The target is a DUF4398 domain-containing protein from Halorientalis persicus.

Target sequence: MVGVAGCSGDVSQEDDIQDSDGDGVIDSEDYAPSDPEVQKKSDVQSGGGSSSQEVNTPTEADTPTEVDTPTEKPNNTQLAEQAAAAYEKGLNDSNSADETGDRAVNFFESDDYIAAAEQYEEAADVAMNAKNHFSSAADFADETSNKQGAVNLAEEASRRSELASQIASESAKWSRDAKKYGENSDEVDEHRQRVEDLQTRAENYDIGTLNEFKIALGIT

Starting nanobody, numbered sequentially: QVQLVESGGGLVQAGGTLKLSCAASGSDRPFYEMAWYRQAPGKQRELVASITIFGSTKYADSVKGRFTISKDNAENTLYLRMNSLKPEDTAVYYCKAALGKHGVLENYWGQGTQVTVSS

All structures and binding effects here are predicted by computation, not measured at the bench.

Trial 1 makes the change H102D in the binder's CDR3. The starting design, our parent, has no reliable pose, so H102 has no contacts to report. The prediction for H102D is that binding is down. The variant has no dependable pose either, leaving the reason open.

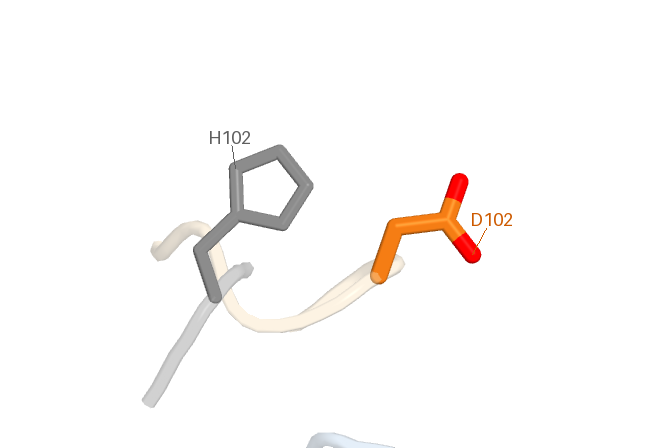
H102D, with no target residue near enough to draw; close-ups show old side chains in gray, new ones in orange and target residues in blue. Only one of the repeated predictions is pictured each time, with dashes for its possible hydrogen bonds; the description keeps to bonds found in a majority of the models.

Trial 2 combines F54Y in CDR2 with E106L and N107S in CDR3, none of which has known contacts. As far as predicted binding goes, the set is detrimental. Placement stays uncertain, and no single change can be blamed.

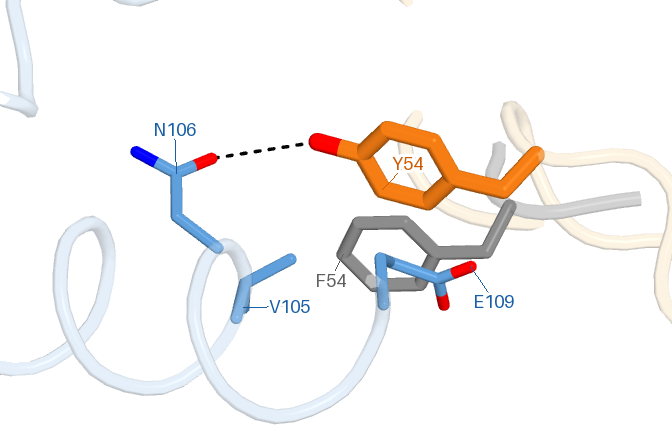
F54Y, with target V105, N106 and E109.

Trial 3 tries P30V in CDR1 with I53L and K58S in CDR2, again on the unplaced parent. This binder is expected to engage the target less tightly than the parent does. There is still no trustworthy interface to explain why.

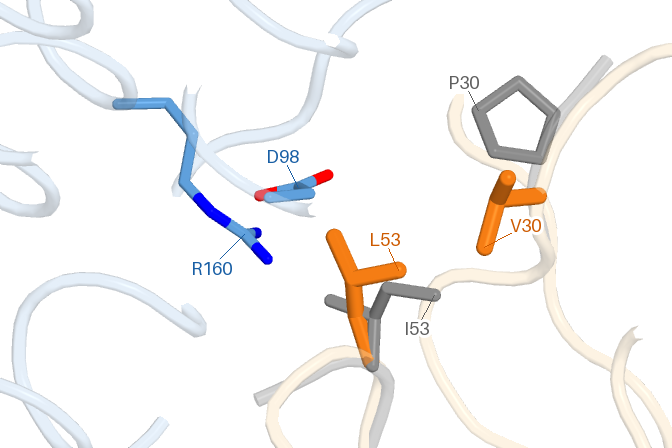
I53L and P30V, with target D98 and R160.

Trial 4 brings F54Y together with G100F and N107E in CDR3, whose old residues have no assignable partners. In the model, this binder far outperforms the parent and takes its place. A credible pose appears along a target helix: binder Y54 lies against target D102, R103 and N106, and binder F100 against target D98, G101 and V105. Binder E107 makes no lasting contact. Glycine has no side chain, so target G101 plausibly leaves a hollow for the ring, though the credit belongs to all three changes jointly.

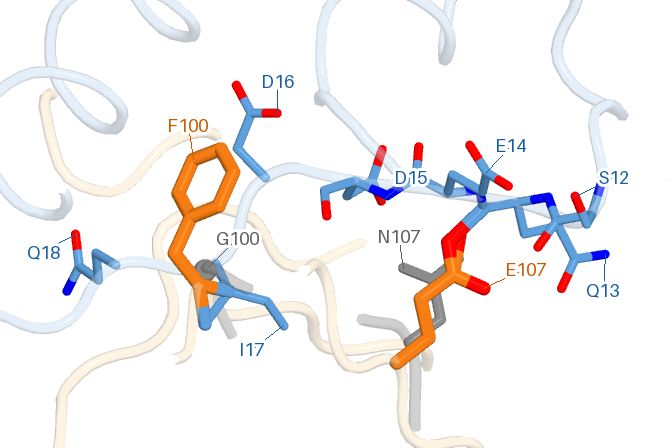
G100F and N107E, with target residues S12 through Q18.

Trial 5 is G103Y in CDR3, where the glycine backbone hydrogen-bonds to target D98. Once it is introduced, the predicted interaction weakens sharply. The pose is no longer reliable, probably because a large ring cannot fit where the loop runs so close to the helix.

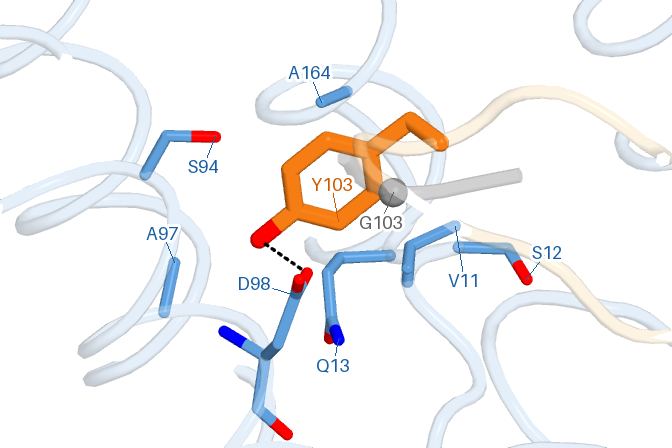
G103Y, with target residues including S94, A97, D98 and A164.

Trial 6 makes R29Y in CDR1, plus G103I and V104F. In the parent, R29 grazes target D98 and D102, G103 bonds to D98, and V104 rests on target R160. The variant seems, by computation, to bind far less strongly than the parent, and its placement is uncertain. Crowding at 103 would fit the previous trial, but either of the other changes could contribute.

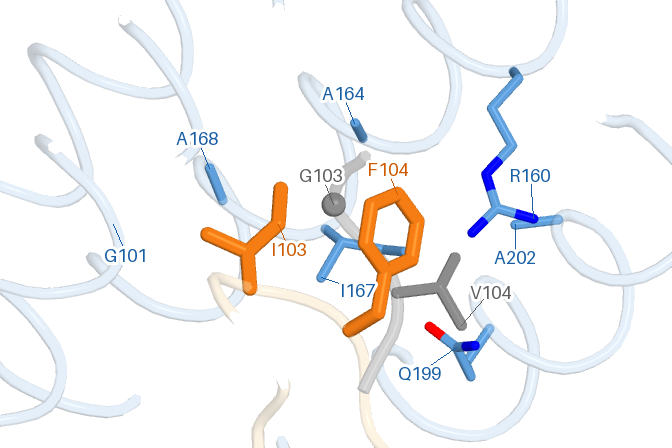
V104F and G103I, with target residues including R160, A164, I167 and Q199.

Trial 7 combines Y32K in CDR1 with F100I and G103V. Binder Y32 sits against target D102 and V105, F100 covers the patch around target G101, and G103 holds the bond to D98. The predicted call is that binding is far down. No clear pose survives. Losing two rings while adding a branched side chain at 103 offers several possible causes.

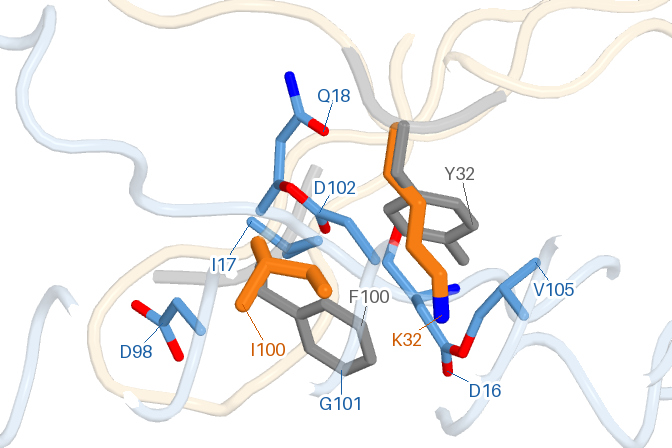
Y32K and F100I, with target residues including D98, G101, D102 and V105.

Trial 8 tests F100L alone, replacing the ring that touches target D98, G101 and V105. For modelled binding, this is severely detrimental, and the pose becomes unreliable. Leucine is also hydrophobic, so the patch likely needs the size or flat face of phenylalanine.

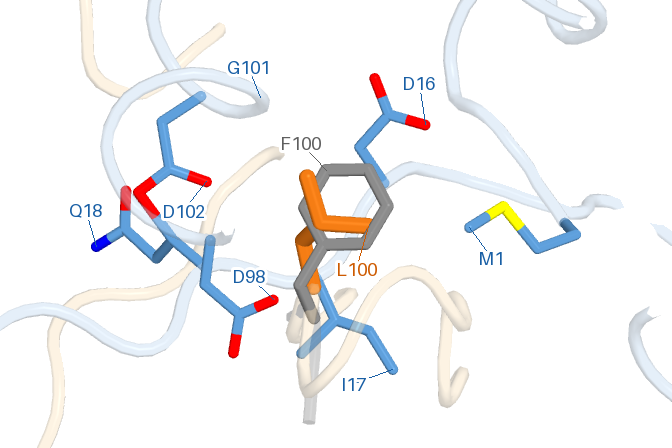
F100L, with target residues including D98, G101 and D102.

Trial 9 makes R29G, plus T52L and S56Q in CDR2. R29 only brushes the target, while T52 hydrogen-bonds to target N106 and contacts E109, and S56 hydrogen-bonds to target S110. This binder is predicted to engage far less tightly than the parent, with no settled pose. Longer side chains may not fit where the small hydroxyl residues sit, and glycine may loosen CDR1.

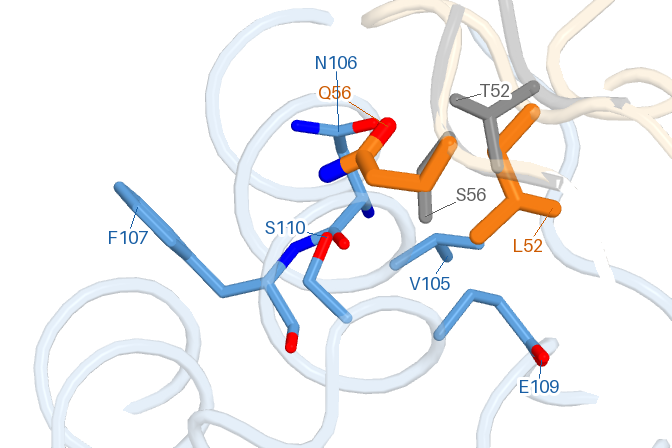
S56Q and T52L, with target residues including N106, E109 and S110.

Trial 10 pairs R29G with Y32E and S56N, altering the light touch on target D98 and D102, the packing on D102 and V105, and the bond to S110, respectively. In the model it badly underperforms the parent and cannot be placed reliably. Removing a positive charge and adding a negative one beside target aspartates probably costs something, although R29G, shared with trial 9, is never tested alone.

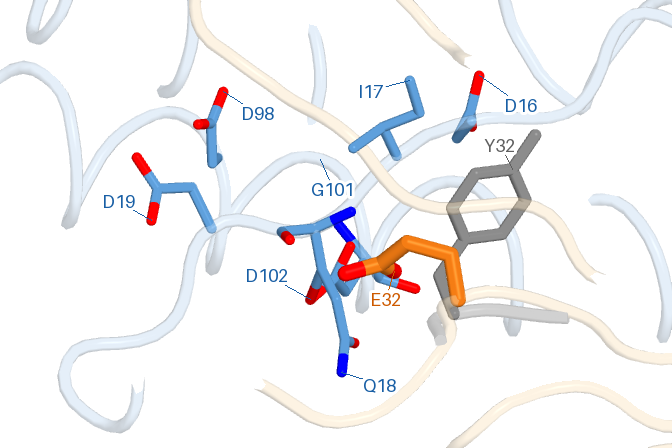
Y32E, with target residues including D98, G101 and D102.

Trial 11 makes Y54H, along with L99H and E107Q in CDR3. Y54 lies on target D102, R103 and N106, whereas the other two have no steady partners. With these in place, the predicted interaction persists about unaltered, and the parent stays. The pose shifts, leaving H54 just grazing target N106, H99 grazing D102 and Q107 free. Binder T52 and S56 lose their hydrogen bonds, but F100 gains a backbone bond to target D102 and packing on D102 and Y120. Gains in CDR3 may be offsetting losses in CDR2.

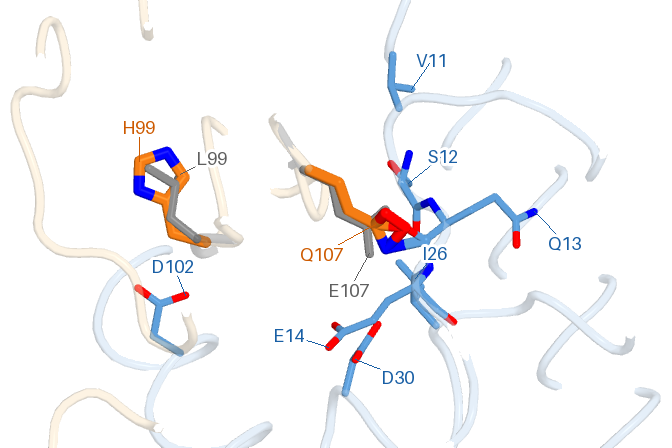
E107Q and L99H, with target residues including V11 through E14 and D102.

Trial 12 combines Y32F and E33I in CDR1 with K101R in CDR3. Y32 contacts target D102 and V105, E33 sits near the like-charged target E109, and K101 bonds through its backbone to target R160. The variant appears in the model to bind more strongly, and becomes the parent. F32 and R101 keep the old contacts, I33 nestles against target C7 and E109, and a shifted pose gives binder R29 a salt bridge to target D98. Relief of charge repulsion is an attractive explanation, but E33I is not isolated.

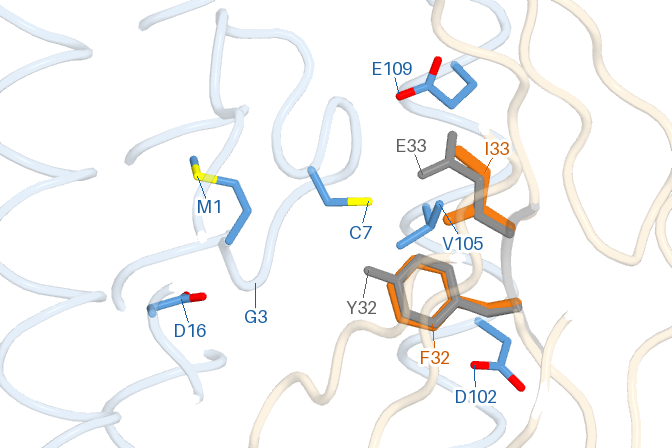
Y32F and E33I, with target residues including C7, D102, V105 and E109.

Trial 13 makes F32Y, G55L in CDR2, and G103R. F32 rests on target D102 and V105, G55 has no stable contact, and G103 bonds to D98. The computed verdict is that binding is far down, with no dependable pose. Tyrosine at 32 was compatible with binding in an earlier parent, so suspicion falls on the glycine replacements, especially the added bulk at 103.

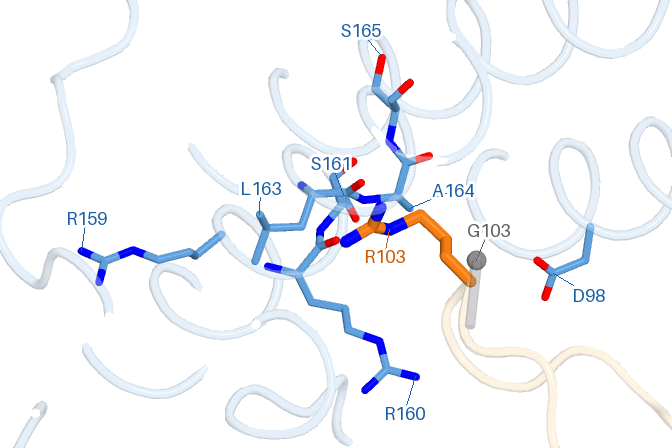
G103R, with target D98 and residues including R160 and A164.

Trial 14 is I53L alone, at a CDR2 residue that only skims target D102. In terms of predicted binding it is beneficial, and it is carried forward. The pose adjusts and L53 now packs against D102, perhaps because leucine branches farther from the backbone and reaches the helix better. The same change was part of the losing set in trial 3, with different companions and no established pose.

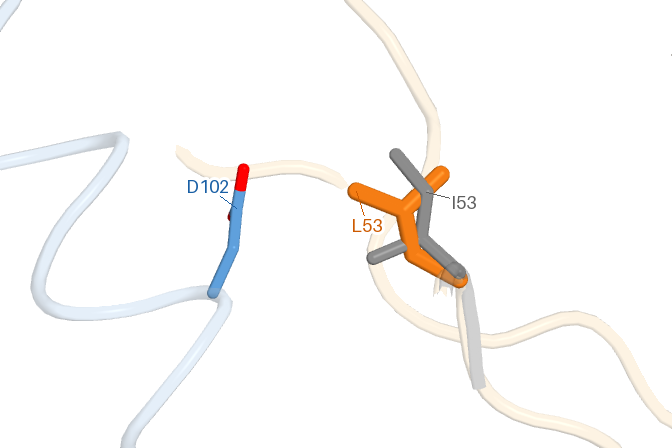
I53L, with target D102.

Trial 15 is G103A, at the glycine whose backbone bonds to target D98. This binder is expected to engage about as tightly as the parent, which is retained. A103 keeps that bond, adds a backbone bond to target Q199 and touches A164. As the pose shifts, binder V104 trades target Q199 for A202 and E203. There seems to be room for a methyl group, though the extra contacts bring no clear gain.

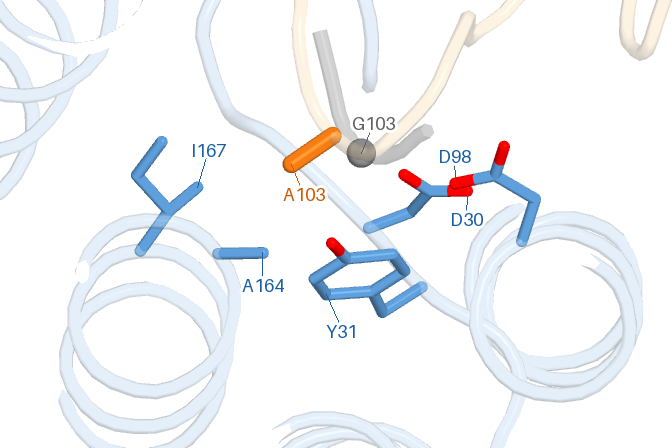
G103A, with target residues including D98, A164 and I167.

The best design overall comes from trial 14. It carries Y32F, E33I, I53L, F54Y, G100F, K101R and N107E, and is predicted to bind far better than the start, with a well-defined interface.

Final sequence: QVQLVESGGGLVQAGGTLKLSCAASGSDRPFFIMAWYRQAPGKQRELVASITLYGSTKYADSVKGRFTISKDNAENTLYLRMNSLKPEDTAVYYCKAALFRHGVLEEYWGQGTQVTVSS

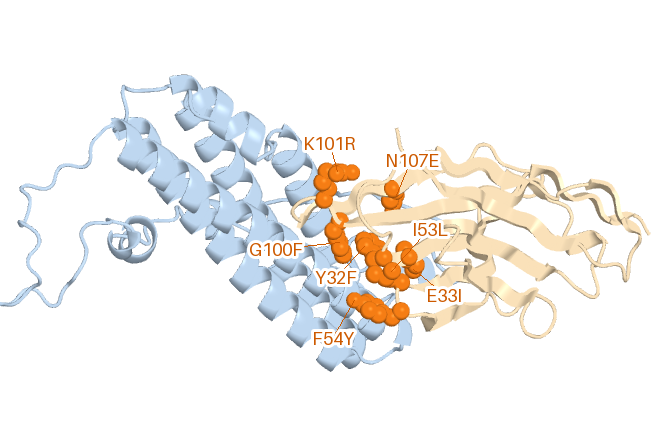
The final complex, with the target in pale blue, the binder in pale orange and side chains that differ from the start as orange spheres.

The predictions favor a binder that covers the target helix from S94 to S110 while CDR3 reaches across to target R160. The clearest preferences are phenylalanine at binder 100, over target G101 and V105, and glycine or alanine at binder 103, whose backbone bonds to target D98. Leucine is preferred to isoleucine at binder 53, against target D102.

With less direct support, the predictions favor an aromatic at binder 32, a neutral hydrophobic residue at 33, and small hydroxyl residues at 52 and 56 facing target N106 and S110. Tyrosine at 54 adds packing, although it may be replaceable. In the final model, binder R29 forms a salt bridge with target D98, and framework-adjacent K58 does so with target E109 and D111. The things to avoid are bulk at 103, loss of the ring at 100 and, probably, acidic side chains facing this acidic helix.